The binder covers a stretch of archaeal small ribosomal subunit protein uS17 made mostly of β-strands. Valine, proline and tyrosine side chains form a largely nonpolar patch there, with positively charged arginines and lysines nearby.

Target sequence: MAIGLNVPEPEETCSDENCPFHGTLSVRGQTLEGEVASTDMEKTVIVEREYDVPVPKYDRYMKRRSRVPAHAPDCLELEVGDTVRIAETRPLSKTKSHVVVEQFETTRSFGAGETEQQAEQGGEE

The starting design is a helical minibinder of 90 residues, which meets this surface mainly through its first two helices and its N-terminal loop.

Starting sequence: SPWWRSPAFRREMLTALKMYLTDLFTEIEEGEYSVKEVEMFADMMEEVGFPELARYLREIARLLREGSEDSLERAEDLIEEAIEIVDRML

In silico complex, binder last:
């Protein structure tokens, strides 16, 4: 595996130094899955996910929703609503220590301004 | 020993804490943090047997309660230190 993870390489190449595939950024083996909630920031997406927090002394978990800033490699076209996998990296800024390493879905809209041929890659669910 | 102090459960708690600490950086930047939630994590860390992490979290809570720019910056430094401690334990 090019980056030490079992993820497909992107179809496009890029010159982004912080791309785990085409730059020099190393990633750790731990990954998280989530949904892209925002693409408003340059080279950064906000990934939302839920996780369970164990509650000591009780046989139950509480749910917490997290928002994780992750570097968006130039070779991935990420949109709000995409399901992605992010991997931990060295700190890229105070709040950004993850990078997107896999995009499972693109947009799921049919007829959204472009022909359906642009969606032939097909997000699977 | 109690089940909430088993190695497997303690690793689950440390993983959850790391996720929370990472979120807290963002919450501080956005001004949307909860001091009560930090204190809840501190109580949980003490209960499962991580008193050093509990002390970090309580100091972070104190600094966030103060809320000045200097206090928030100090809290972020402590969050970074706490993450390093968690990483050594994982």
């Amino acid at each position: 595996m090019a980056i030490g993870l079992n993820v497909p390489e992107p179809e496009e190449t890029c010159s982004d130094e912080n791309c785990p595939f085409h730059g020099t950024l190393s990633v750790r083996g731990q990954t998280l899955e989530g949904e892209v909630a925002s693409t408003d920031m340059e080279k950064t997406v906000i990934v939302e996910r839920e996780y369970d927090v164990p509650v000591p002394k009780y046989d139950r978990y509480m749910k917490r929703r997290s928002r994780v800033p992750a570097h968006a490699p130039d070779c991935l076209e990420l949109e709000v609503g995409d399901t992605v996998r992010i991997a931990e990296t060295r700190p890229l800024s105070k709040t950004k220590s993850h990078v997107v390493v896999e995009q499972f879905e693109t947009t799921r809209s049919f007829g959204a301004g472009e022909t359906e041929q642009q969606a032939e890659q097909g997000g699977e669910e | 020993s109690p089940w909430w102090r088993s190695p497997a459960f303690r690793r689950e708690m440390l993983t959850a804490l790391k996720m929370y600490l990472t979120d807290l950086f963002t919450e501080i930047e956005e001004g949307e943090y909860s001091v009560k939630e930090v204190e809840m994590f501190a109580d949980m860390m003490e209960e499962v047997g991580f008193p050093e992490l509990a002390r970090y979290l309580r100091e972070i809570a104190r600094l966030l309660r103060e809320g000045s720019e200097d206090s928030l910056e100090r809290a972020e430094d402590l969050i970074e230190e706490a993450i390093e401690i968690v990483d050594r334990m994982l």

All structures and changes in binding described here come from computation, not from laboratory measurement. Each design makes one or more swaps in the template, meaning the best binder so far, and is compared with it.

## Design 1: A16V

Binder residue A16, in helix 1, rests against target V53. When A16V is applied, contact with the target should strengthen. Valine keeps V53 and also reaches target Y51 and P54, although binder Y20 loses a backbone hydrogen bond with Y51. The branched side chain probably fills this nonpolar patch better than a methyl group does. A16V enters the template.

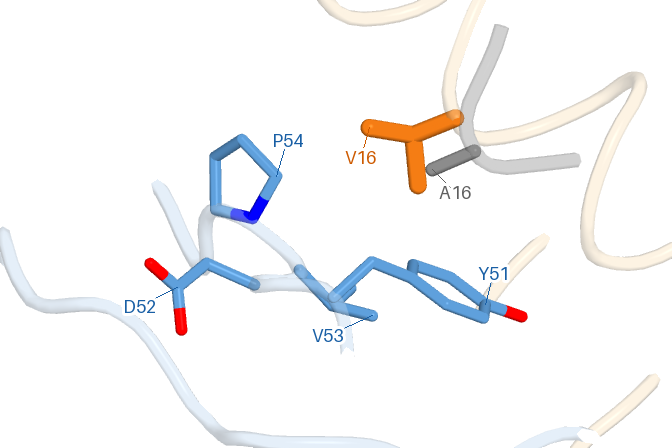
A16V beside target Y51, D52, V53 and P54, with the old side chain gray, the new one orange and target residues blue. Dashes in these pictures mark polar contacts in a single prediction; only those that persist from model to model count as bonds in the text.

## Design 2: W3H

In the template, W3 of the N-terminal loop lies against target P56. For the W3H variant, predicted binding strength grows. Histidine only grazes target D59, but binder W4, E29 and V48 gain contacts with target K57, K94 and P56, respectively. The smaller ring may let other residues settle closer. W3H is carried forward.

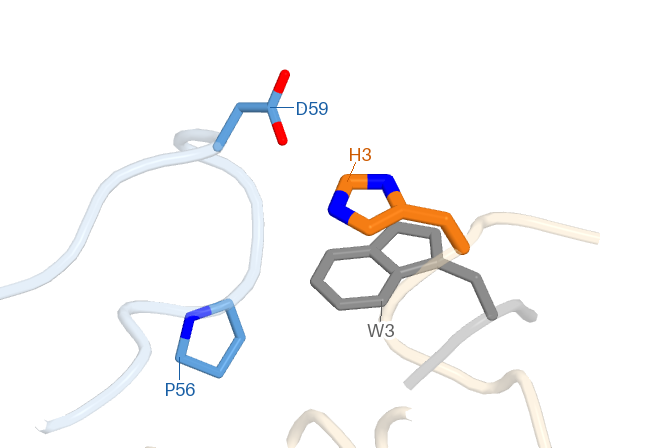
W3H with target P56 and D59.

## Design 3: Y20F

Y20F removes the hydroxyl from a helix 1 tyrosine that leans on target R64. With this swap, the binder is expected to bind about as before. Phenylalanine still meets R64, and binder E47 gains contact with target P56. The hydroxyl appears dispensable, but without a clear gain the template keeps Y20.

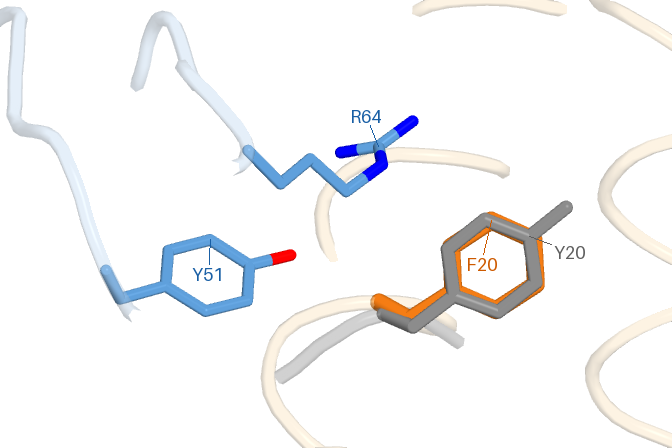
Y20F with target Y51 and R64.

## Design 4: V48Y

Consider V48Y, which enlarges a helix 2 residue touching target P56. It is predicted to hurt binding. Tyrosine still touches P56, but binder W4 loses target K57, and binder E12 loses its packing and hydrogen bond with target Y61. The bulky ring probably displaces neighboring parts of the interface. V48 stays.

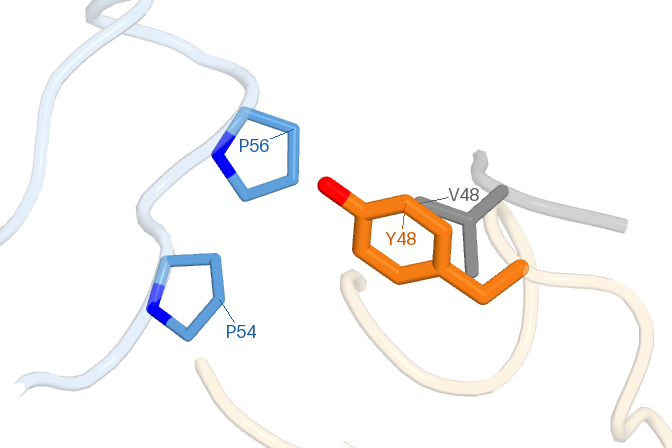
V48Y with target P54 and P56.

## Design 5: E12K

Binder E12, in helix 1, lies against target P54 and Y61 and hydrogen-bonds to the latter. When E12K is applied, binding should remain about the same. Lysine makes the same contacts, suggesting that a long side chain with a polar tip matters more here than the sign of its charge. The template keeps E12.

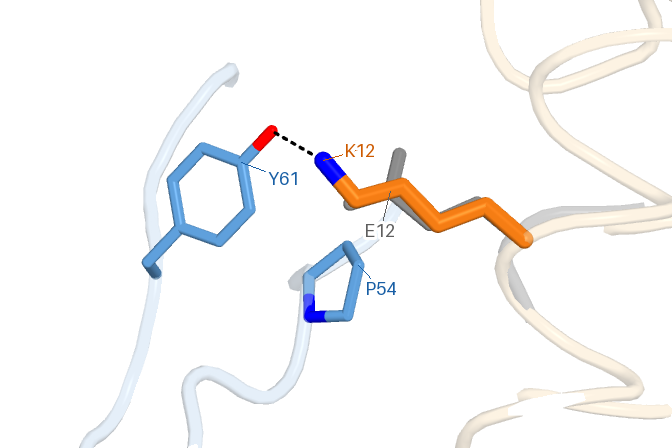
E12K with target P54 and Y61.

## Design 6: E27D

Binder E27, in helix 1, forms a salt bridge with target R64. For the E27D variant, computed binding strength falls. Aspartate scarcely reaches R64, and binder E37 stops packing against that arginine. Since the charge is conserved, the shorter side chain is the likely cause. E27 is retained.

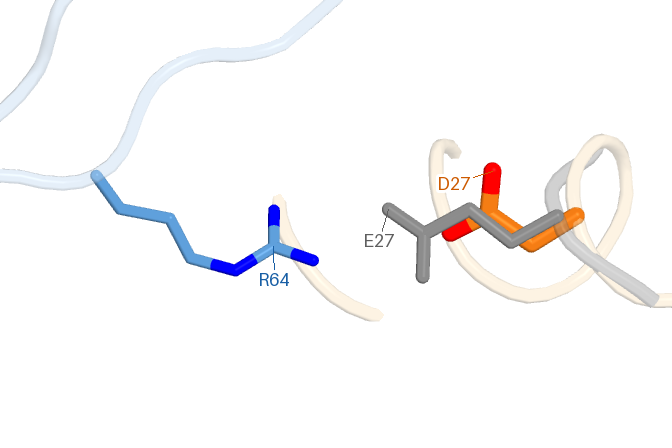
E27D with target R64.

## Design 7: E12F/Y20N

E12F/Y20N alters helix 1 where E12 contacts target P54 and Y61 and where Y20 meets target R64. The binder is now predicted to bind far less readily. Its placement is too uncertain to read new contacts. Losing the polar tip at position 12 or the nonpolar bulk at 20 could be responsible, but the effects cannot be separated. Neither swap is kept.

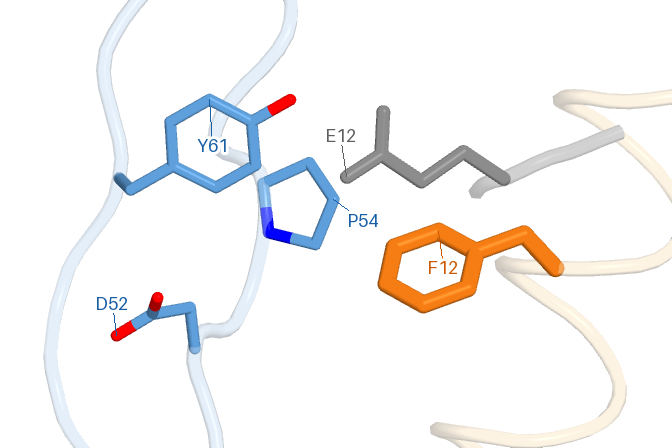
E12F with target D52, P54 and Y61.

## Design 8: Y20L

Take Y20L, which replaces the binder ring lying against target R64 with an aliphatic side chain. It leaves predicted binding essentially unchanged. Leucine maintains the R64 contact, and binder E47 gains target P56, while binder D23 loses its hydrogen bond to target Y51 and binder E29 parts from target K94. Nonpolar bulk apparently suffices without a ring. The template still carries Y20.

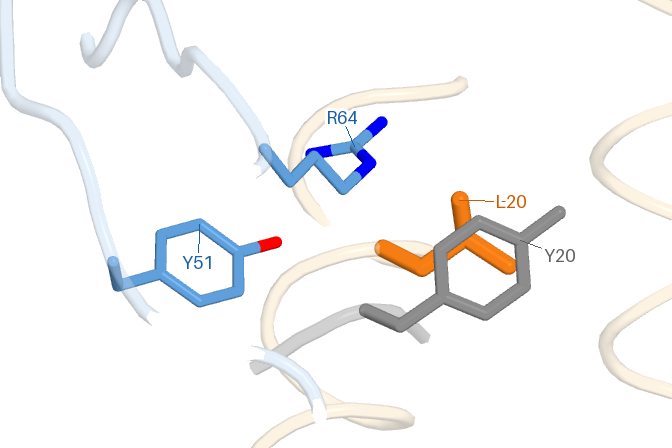
Y20L with target Y51 and R64.

## Design 9: E12Y/D23L

In helix 1, binder E12 contacts target P54 and Y61, while binder D23 hydrogen-bonds to target Y51, pairs with R64 and touches S66. When E12Y/D23L is applied, binding should weaken greatly. No reliable arrangement of the complex emerges. Leucine cannot supply aspartate's polar interactions, a plausible cost, though the tyrosine may also contribute. Both swaps are dropped.

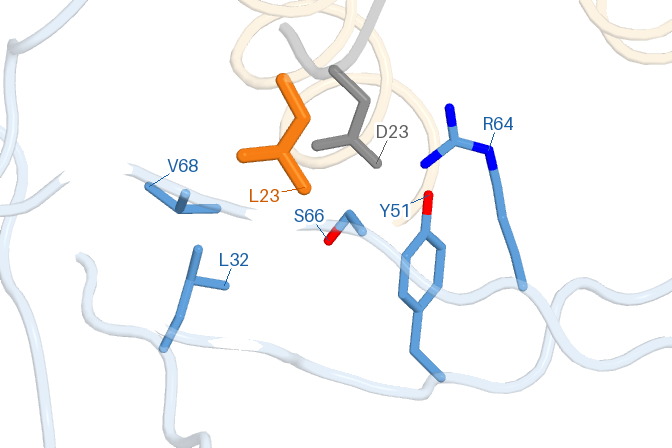
D23L with target L32, Y51, R64, S66 and V68.

## Design 10: E47Y

Binder E47, in helix 2, lies along target K57 and forms a salt bridge with it. For the E47Y variant, modelled binding strength holds roughly steady. Tyrosine touches target P56 and K57, binder M13 gains P56, and binder W4 loses K57. Added packing may offset the missing salt bridge. E47 stays.

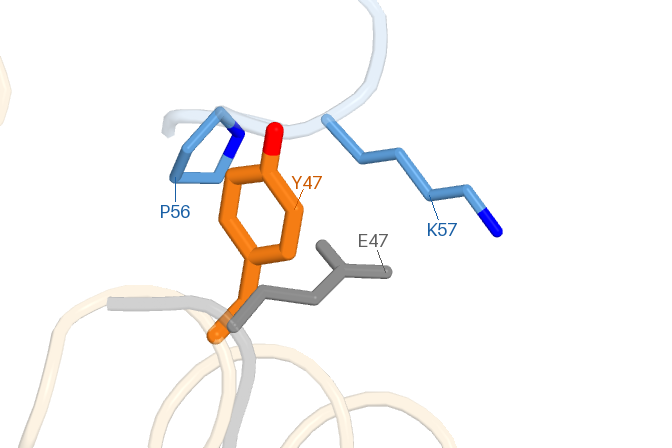
E47Y with target P56 and K57.

## Design 11: E59R

E59R reverses a charge in binder helix 3, at a position with no lasting target contact. The binder is expected to bind much as before. Arginine also stays clear of the target, which probably explains the indifference, although binder W4 loses target K57. The swap is not adopted.

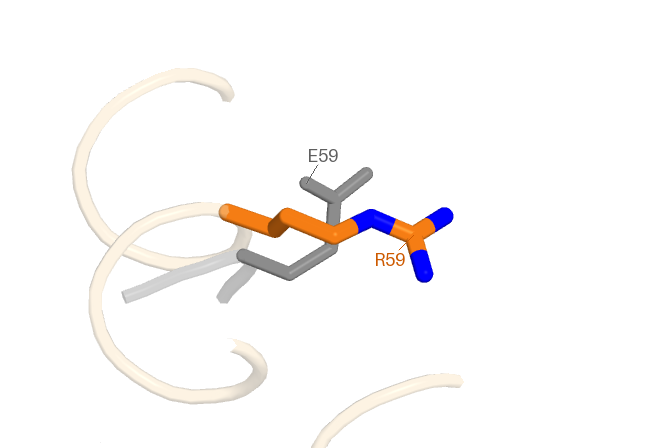
E59R, with no target residue near enough to draw.

## Design 12: D23N

Let's look at D23N, which neutralizes the binder aspartate that engages target Y51, R64 and S66. It hurts predicted binding. Asparagine keeps S66 and, along with binder T26, hydrogen-bonds to the backbone of target R67. However, the Y51 hydrogen bond and R64 salt bridge disappear, and binder E12, V16 and E29 each lose some packing. The new bonds seem a poor substitute for a well-placed carboxylate. D23 remains.

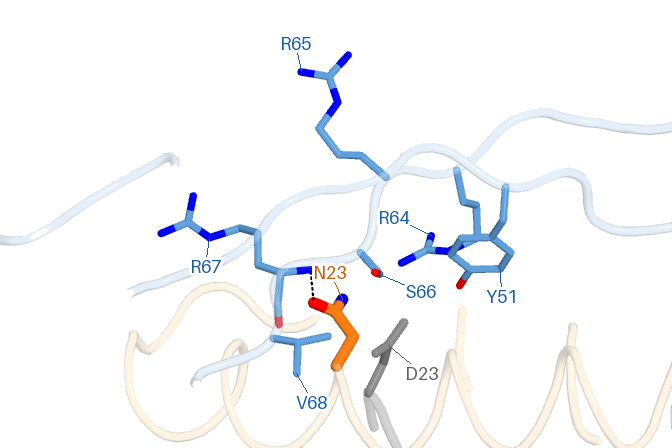
D23N with target Y51, R64, S66 and R67 and their neighbors.

## Design 13: D23I/F25D

Binder D23 contacts target Y51, R64 and S66, and nearby F25 in helix 1 rests on target K94. When D23I/F25D is applied, contact with the target should weaken sharply. The binder cannot be placed reliably, so its new contacts are unknown. Removing the acid at position 23 is a suspect, given D23N, but F25D may share the blame. The template is unchanged.

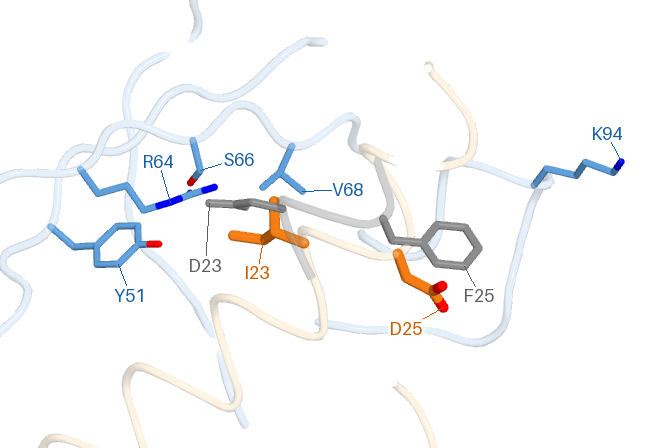
D23I/F25D with target Y51, R64, S66, V68 and K94.

## Design 14: F25L

F25L puts a smaller nonpolar side chain in place of the binder ring that rests on target K94. For this variant, predicted binding strength rises. Leucine only brushes target K94 and T95, and binder E37 loses its packing against target R64, so the contacts do not explain the gain. F25L joins the template.

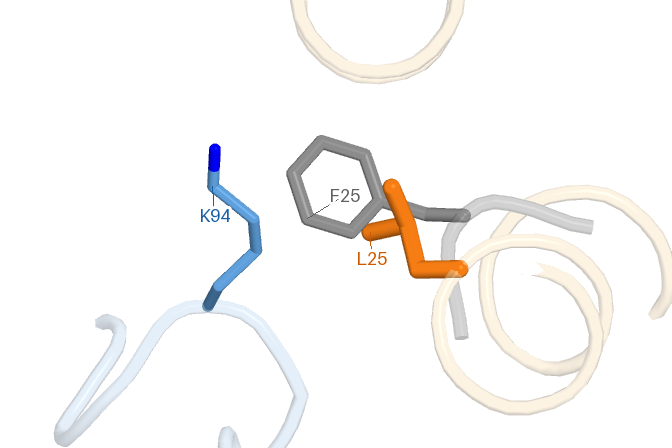
F25L with target K94.

## Design 15: F9M/E80M

F9M/E80M changes binder F9, which lies against target P54 and P56 from helix 1, and binder E80 in helix 4, which has no persistent target contact. The binder is now predicted to bind more readily.

M9 just skims target Y61, and M80 remains off the interface. Binder W4 trades target K57 for packing against P54 and Y61 and a hydrogen bond to D59. Binder T26 loses its packing with target P69, as does binder E47 with K57. Removing the phenyl ring may give W4 room to shift, but neither swap is tested alone. Both are carried forward.

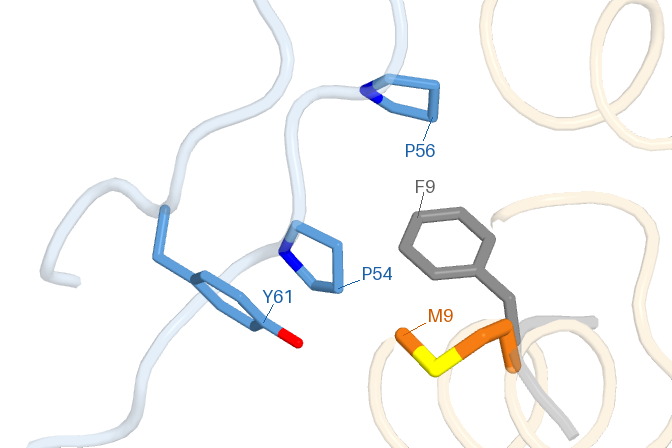
F9M with target P54, P56 and Y61.

## Design 16: F41E

Consider F41E, which puts a charge where a helix 2 ring touches target V53. It is predicted to hurt binding severely. Glutamate gives up V53 for a salt bridge with target R64. Binder W4 loses its links to target D59 and Y61, and binder V16 loses target P54. The added charge pair apparently cannot replace the nonpolar packing. F41 stays.

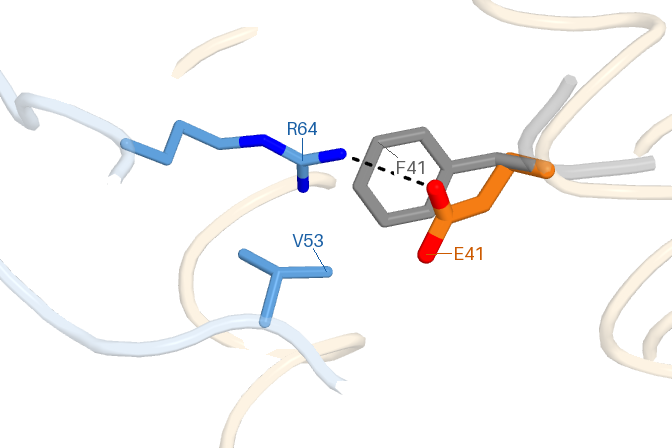
F41E with target V53 and R64.

## Design 17: F41L

F41L keeps the binder residue facing target V53 nonpolar but makes it smaller. When it is applied, binding should weaken greatly. Leucine makes no consistent target contact, binder E47 loses target P56, and binder D87 loses its salt bridge with target R28. Together with F41E, this suggests that the position needs the ring's size and shape as well as its nonpolar character. The template retains F41.

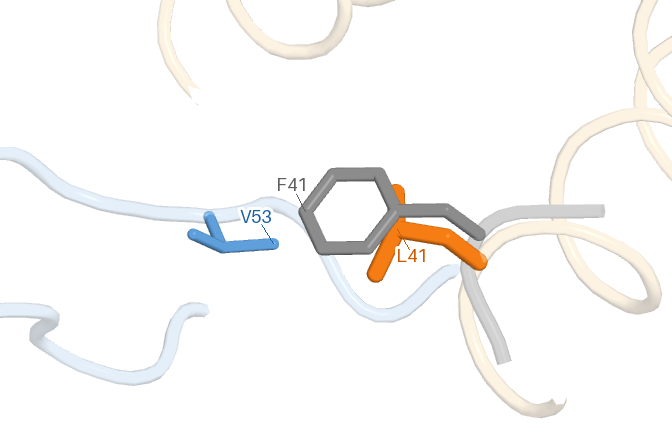
F41L with target V53.

## Design 18: H3S/L25F

In the current template, loop residue H3 hydrogen-bonds to target D59, and L25 lightly touches target K94 and T95. For the H3S/L25F variant, computed binding strength drops steeply.

Serine has no stable target contact, binder W4 loses its links to target D59 and Y61, and binder E47 loses target P56. Meanwhile, F25 lies against K94 and T95, and binder E37 regains packing with target R64. A loosened N-terminal loop may be the cause, but L25F also undoes an earlier gain, so neither swap can be singled out. Both are discarded.

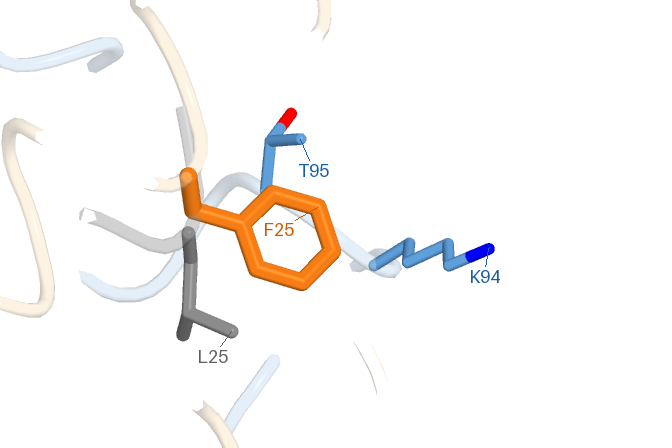
L25F with target K94 and T95.

## What this target wants

The best binder is design 15, which carries W3H/F9M/A16V/F25L/E80M. It is predicted to bind far better than the starting design, and its interface is modelled with confidence.

Final sequence: SPHWRSPAMRREMLTVLKMYLTDLLTEIEEGEYSVKEVEMFADMMEEVGFPELARYLREIARLLREGSEDSLERAEDLIMEAIEIVDRML

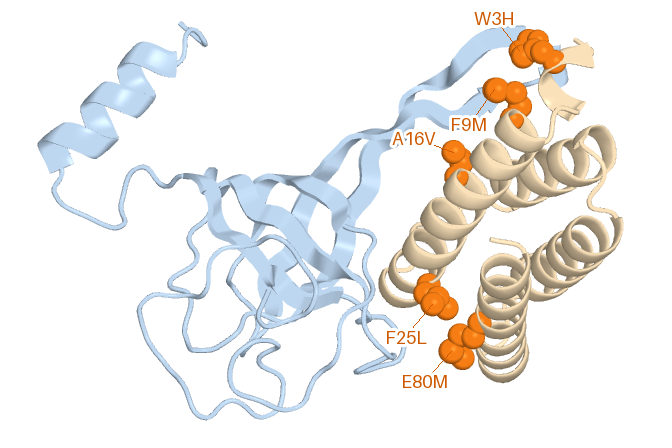
The whole final complex, with the target pale blue, the binder pale orange and side chains that differ from the start as orange spheres.

The predictions favor closely fitted nonpolar side chains over target Y51, V53, P54 and P56. On the binder, that means valine over alanine at position 16, phenylalanine at 41 and valine over tyrosine at 48, with W4, M13, M19 and M44 covering more of the patch. Around target R64, they favor acids of suitable reach, namely binder D23 and E27, alongside tyrosine, phenylalanine or leucine at position 20.

At the edges, they prefer histidine to tryptophan at binder position 3 and leucine to phenylalanine at 25, and they favor M9 and M80 as a pair. Position 12 accepts glutamate or lysine, and 47 accepts glutamate or tyrosine. The swaps to avoid are those that shrink or charge binder F41, put a bulky ring at 48, neutralize D23 or shorten E27, even when they offer a new hydrogen bond or salt bridge in exchange.